# Nanobody binding to a bacterial NusG-like protein

The binder covers a mixed surface of its target, a bacterial NusG-like N-terminal domain-containing protein. The patch includes a helix bearing both nonpolar and polar side chains, an acidic spot on a strand, and part of the N-terminal tail.

Target sequence: MSEQVHGTAAFAWYALRTKHQHEKSVTNVLAEKGFEVLCPTYAEVHRWKDRKKEVTLPLFPGYLFFANGLERKVDLLSTPGVCAIVSFGNTPALVPQSEIEAIQLAMLSSRVMGPHPFLKEGDRVRLRSGPLAGIEGILQKRKDGYRLVLSIELLGRSVAVEVEQSDIHRGLN

Starting nanobody: QVQLQESGGGLVQPGGSLRLSCAASGTNFRVYVTGWYRQAPGKERELVASITKRGRTNYAESVEGRFTISRDNVKNTLYLQMNSLKPEDTAMYYCRDVQYNSWGQGTQVTVSS

All structures and binding effects here are computed, not measured. Numbering is sequential along each chain and follows no antibody scheme.

At the start, the binder's CDR1 loop lies along target E32, G34 and E36. CDR2 reaches the tail and forms salt bridges with target E3, E36 and E101, while CDR3 rests on target L38, M107 and L108.

## The loops facing the tail and helix

With R54S+Q99L, the predicted hold of the binder on the target is essentially unchanged. In CDR2, R54 lies against target F11 and Q97, whereas the short serine hydrogen-bonds to target E101. In CDR3, leucine gives up the glutamine's packing on target L38. Binder T52 gains contact with target L105, and binder L47 leaves target L108. These gains and losses may cancel, and the starting design stays.

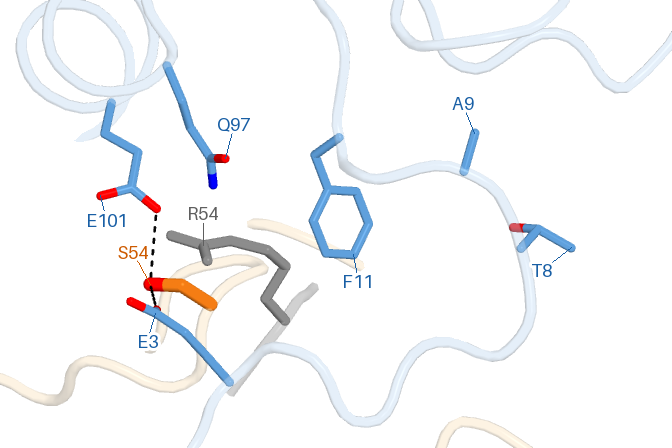
R54S, with the old side chain gray, the new one orange, and target residues including F11, Q97 and E101 blue. Here and below, any dashes link polar atoms that lie close in one sampled model; a bond that most other predictions lack is treated as absent in the text.

Were the binder to take on Y32N+G35R, the expected result would be a large loss of binding. In CDR1, Y32 rests on target E36 and G35 just grazes target L108. The mutant cannot be placed reliably on the target. A long, charged arginine may not fit where glycine sits, but this pair does not separate the two changes.

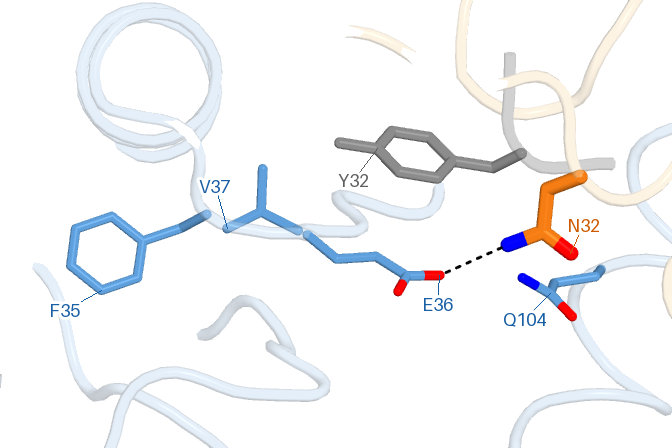
Y32N beside target F35, E36, V37 and Q104.

T57H+Q99I appears detrimental to predicted binding. Binder T57 pairs its backbone with that of target Q4 in the tail, and binder Q99 leans on target L38. Histidine adds bulk and isoleucine removes a polar amide, but the mutant has no dependable pose, so contacts cannot say which matters.

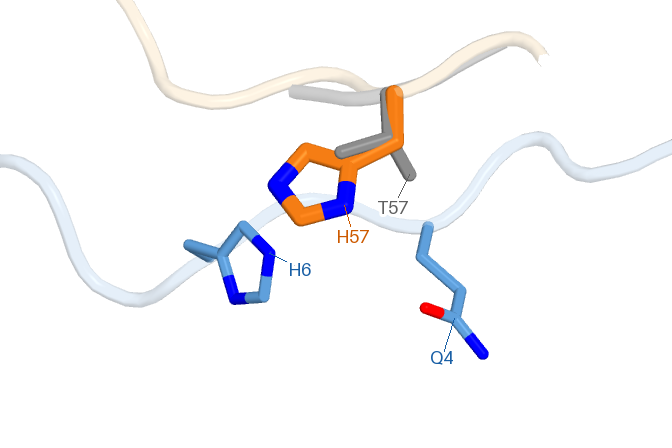
T57H beside target Q4 and H6.

The takeaway for G55Y is that computed binding holds steady. This CDR2 glycine only brushes target H6, and the tyrosine finds no lasting partner. The binder shifts and its L47 loses target L108. The ring seems to add nothing useful, so the starting design remains the best design so far.

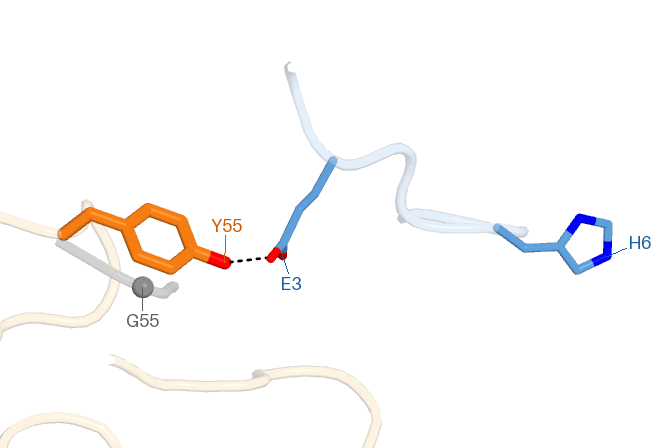
G55Y near target E3 and H6.

With V33A+Y59I, the modelled hold tightens greatly. Binder V33 touches both Q104 and L108 on the target helix, and the smaller alanine keeps Q104. Binder Y59 has a backbone hydrogen bond to target S2, while isoleucine makes no steady contact.

The binder settles into a new position, giving up some packing on target F11, E36 and L108, while its T52 gains a hydrogen bond to target E101 and packs against E101 and L105. Less bulk at position 33 may let the helix seat better, or release from the tail may permit the move. Both changes are carried forward.

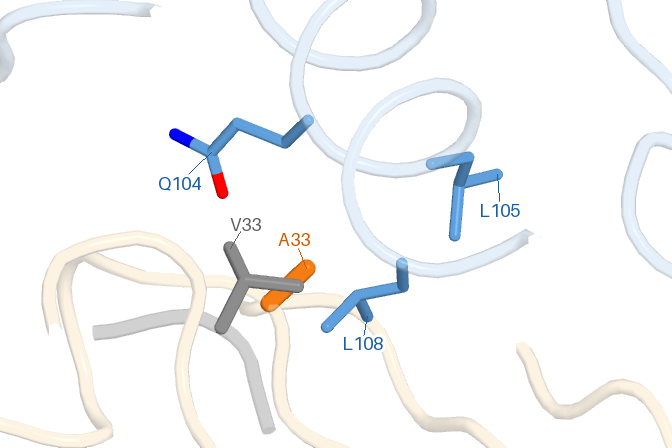
V33A against target Q104, L105 and L108.

Adding A33V+T34N would bring a large predicted loss of binding. Valine again touches target Q104 and L108, while binder position 34 hardly reaches L108 as either residue. The pose moves, binder T52 loses its hydrogen bond to target E101, and binder V98 leaves target Q104. This fits a preference for a small residue at position 33, though T34N may do harm of its own.

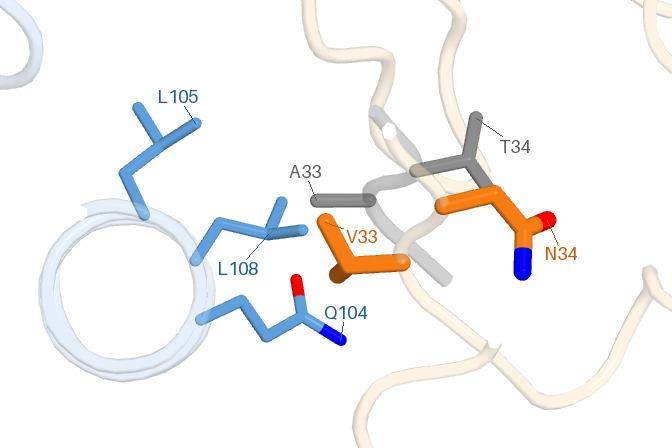
A33V+T34N against target Q104, L105 and L108.

## The strand edge and neighbouring helix

N28Y+Q99I appears strongly detrimental to computed binding. In the best design so far, binder N28 rests on target E36, and binder Q99 hydrogen-bonds to the backbone of target V37 and C39 while touching L38. Both replacements make only glancing contact, and binder Y32 loses target L38 as the pose moves. Isoleucine's side chain cannot form those hydrogen bonds, which plausibly explains part of the loss.

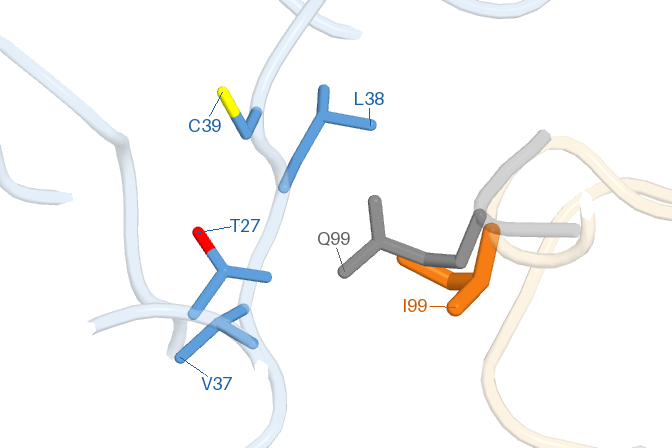
Q99I beside target T27, V37, L38 and C39.

For G35S, the takeaway is that predicted binding deteriorates sharply. The glycine scarcely touches target L108, yet with serine no reliable binding position emerges. Since even this small side chain is costly, the position probably needs either the space glycine leaves or the backbone shape it allows.

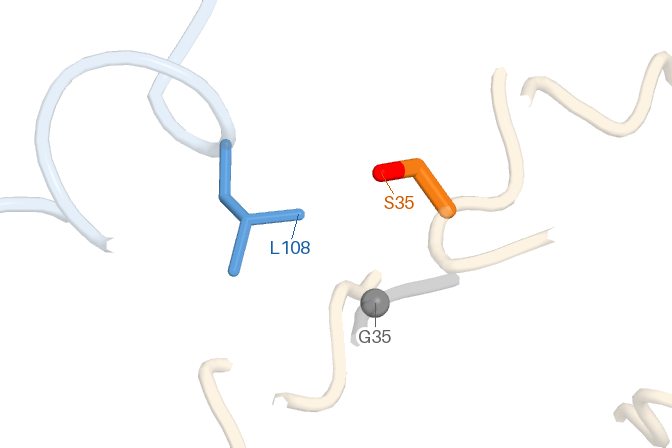
G35S next to target L108.

With Y32F, the computed hold stays about the same. Binder Y32 hydrogen-bonds to the backbone of target V37 and lies against V37 and L38. Phenylalanine, lacking the hydroxyl, rests on target W13, E36 and V37. In the shifted pose, binder R30 bonds to the backbone of target G34, while binder T52 leaves target L105. The new contacts seem to offset the lost ones, and the change is not kept.

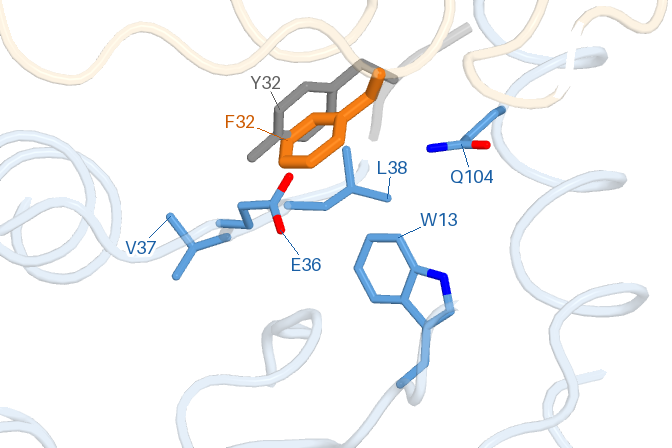
Y32F among target W13, E36, V37, L38 and Q104.

Were the binder to take on Y32N alone, the result would be an improvement in predicted binding. Asparagine gives up the tyrosine's strand contacts and hydrogen-bonds to target Q104 on the helix, a natural partner for another amide. Binder K53 and R54 regain packing on target E36 and F11, respectively. Y32N is carried forward. Its success points to G35R as the problem in the earlier pair, although the background differs.

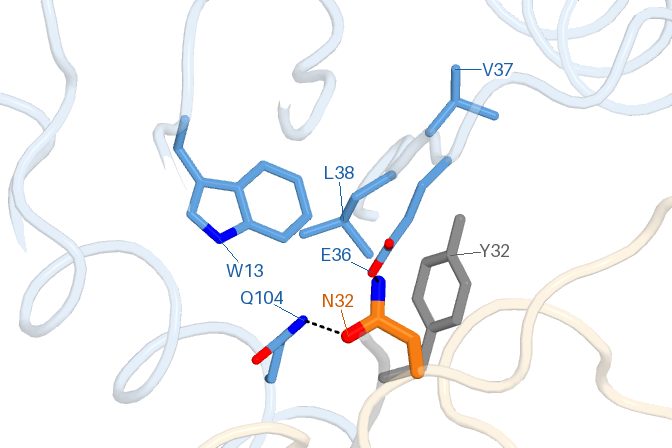
Y32N among target W13, E36, V37, L38 and Q104.

G35L+G55E appears highly detrimental to modelled binding. Binder G35 lies just within reach of target L108, and binder G55 skims target Q4 and V5. The mutant has no trustworthy pose. Position 55 tolerates tyrosine in the starting design, whereas every replacement of G35 accompanies a large loss, so leucine is the likelier cause.

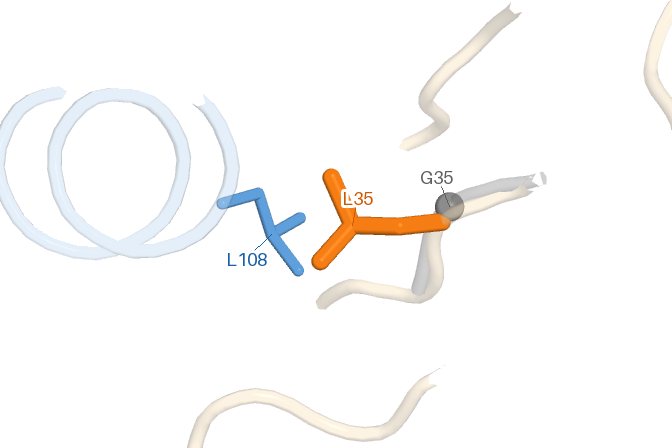
G35L near target L108, with the mutant laid onto the earlier design's pose.

## The flanks of the interface

The takeaway for R56K is that expected binding holds steady. In CDR2, both residues lie against target E101 and L105 and hydrogen-bond to the backbone of target G134. Lysine loses the salt bridge to E101 and sits near the like charge of target R126. That bridge therefore seems dispensable, though R56 stays.

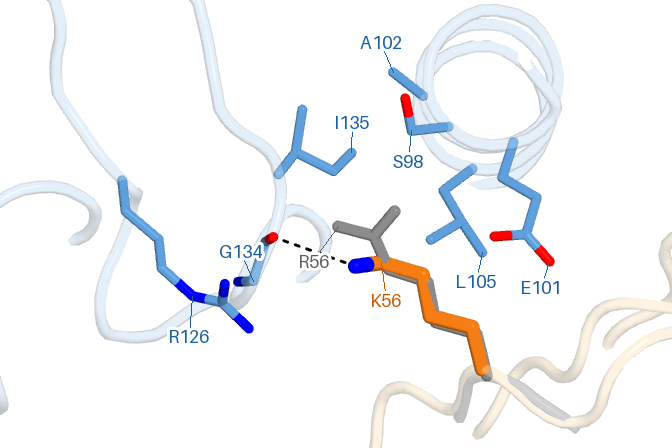
R56K among target E101, L105, R126 and G134.

With Q99R, the predicted hold loosens. Binder Q99 hydrogen-bonds to the backbone of target C39, but arginine only skims target E36, V37 and L38. Binder I51, K53 and R54 also lose packing. Arginine can donate hydrogen bonds too, so the result suggests that glutamine's length and neutral amide suit this backbone better.

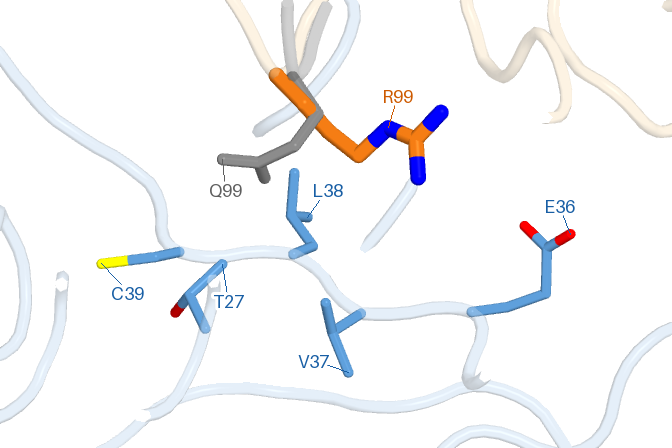
Q99R beside target E36, V37, L38 and C39.

Taking on F29G+N58D would mean a loss of computed binding. Binder F29 rests on target A31 and E32, and glycine removes that packing. Binder N58 hydrogen-bonds to the backbone of target G130 and P131, whereas aspartate makes little contact. Its carboxylate cannot donate a hydrogen bond to a backbone carbonyl as asparagine can. Either change could be responsible, and neither is kept.

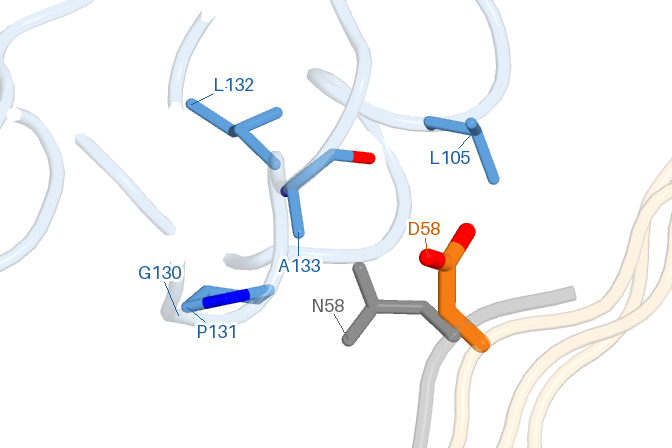
N58D near target L105, G130, P131 and A133.

## Around target F11, E36 and E101

K53G+R54S appears beneficial to predicted binding. Glycine gives up the lysine's packing on target F11 and its salt bridge to target E36. Serine trades the arginine's contacts with target F11 and Q97 for backbone and side-chain hydrogen bonds to target E101.

The pose moves, with binder R30 now against target F11, and binder N28 leaving target E32 to touch E36 and bond to the V37 backbone. Binder R56 comes away from target E101. Trimming CDR2 may make room for CDR1 on this patch. Both changes are carried forward.

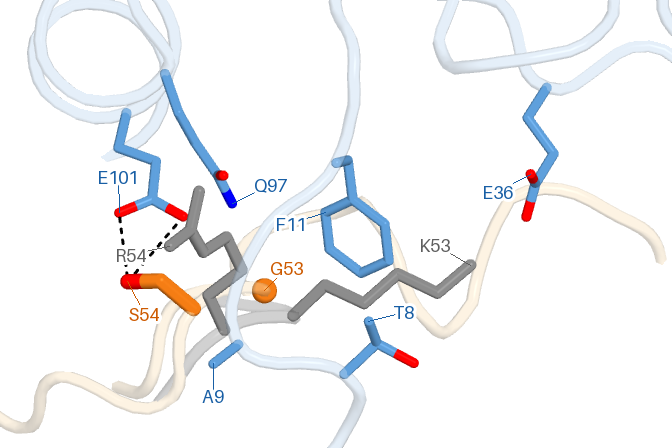
K53G+R54S near target F11, E36, Q97 and E101.

For the reversal S54R, the takeaway is that modelled binding holds steady. Arginine drops the hydrogen bonds to target E101 and returns to target F11 and Q97, while binder R30 trades packing on target E36 for contacts with T8 and A10. As either residue serves at position 54, the preceding gain probably comes mainly from K53G. S54 stays.

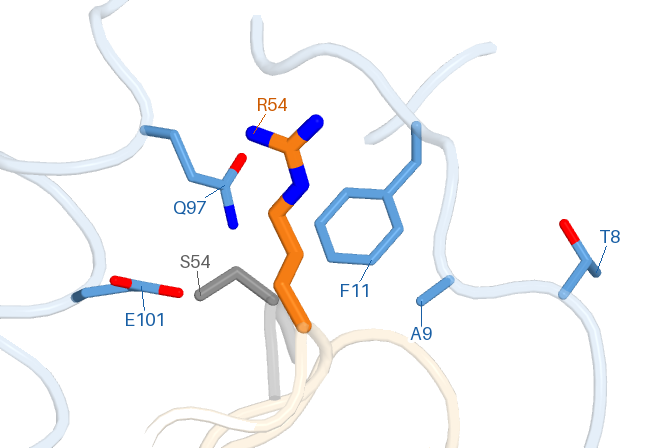
S54R near target F11, Q97 and E101.

With T27I+R30K, the expected hold is much the same. Binder T27 rests on target G34, but isoleucine has no steady partner. Binder R30 covers target F11 and forms a salt bridge with E36, while lysine merely brushes F11. New hydrogen bonds from binder N28 to target E36 and binder N32 to target Q104 may compensate, although others to target V37 and Q104 are lost. The pair is not kept.

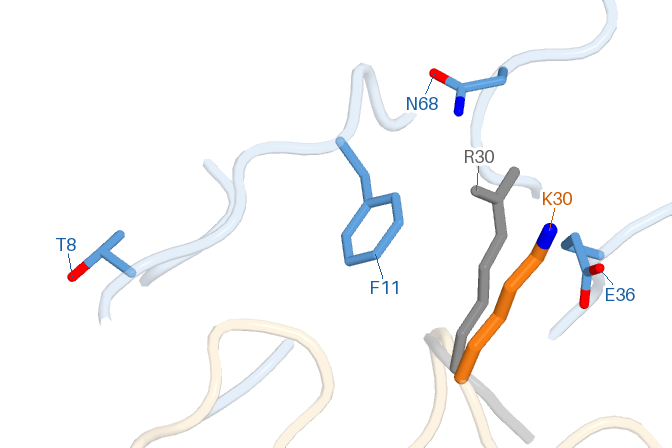
R30K near target T8, F11, E36 and N68.

Were the binder to take on R56S, the result would be no real change in predicted binding. In the best design so far, R56 no longer has a stable contact with the target, and serine makes none either. This side chain now seems to matter little, and the arginine stays.

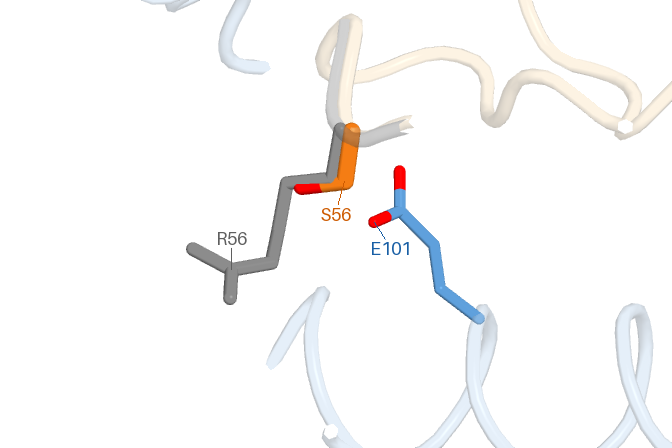
R56S near target E101.

## The whole interface

The best design overall carries Y32N+V33A+K53G+R54S+Y59I. It is predicted to bind far better than the starting nanobody, and its interface is modelled with confidence.

Final sequence: QVQLQESGGGLVQPGGSLRLSCAASGTNFRVNATGWYRQAPGKERELVASITGSGRTNIAESVEGRFTISRDNVKNTLYLQMNSLKPEDTAMYYCRDVQYNSWGQGTQVTVSS

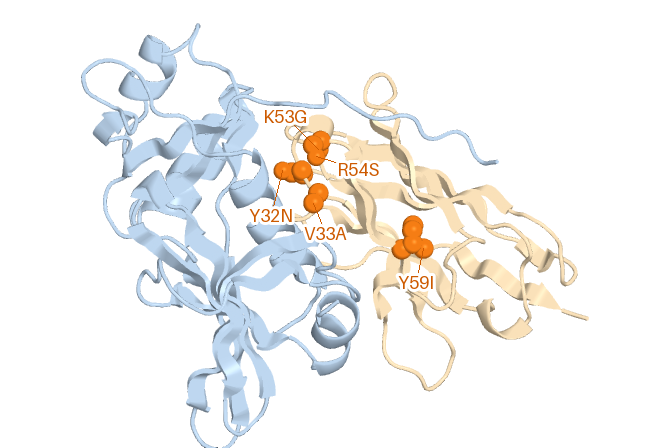
The final complex, with the target pale blue, the binder pale orange, and side chains that differ from the start as orange spheres.

The predictions favor a binder that sits closely against the target helix. Binder A33 and V98 supply compact nonpolar surfaces for target Q104 and L108, and framework Y37 hydrogen-bonds to the L108 backbone. The small hydroxyl residues T52 and S54 of the binder engage target E101, although arginine serves about as well at position 54. Asparagine is favored over tyrosine at binder position 32, and glycine apparently over lysine at 53.

Around the helix, the predictions favor neutral amides facing the target's backbone: binder N28 bonds to target V37, binder Q99 to target C39, and binder N58 to target A133. Binder V31 offers a nonpolar side chain to target F11, W13 and A67. Framework L47 meets target P131, and framework E61 pairs with target R170. Of this group, only Q99 is tested by a change on its own.

The predictions argue against replacing binder G35, and against exchanging Q99 for arginine or, less certainly, isoleucine. Paired changes also suggest caution about more bulk at binder position 33 or an acid at 58. Salt bridges from binder positions 30, 53 and 56 can each be lost without a predicted penalty, so this surface seems to reward close fit and well-placed hydrogen bonds more than long, positively charged side chains.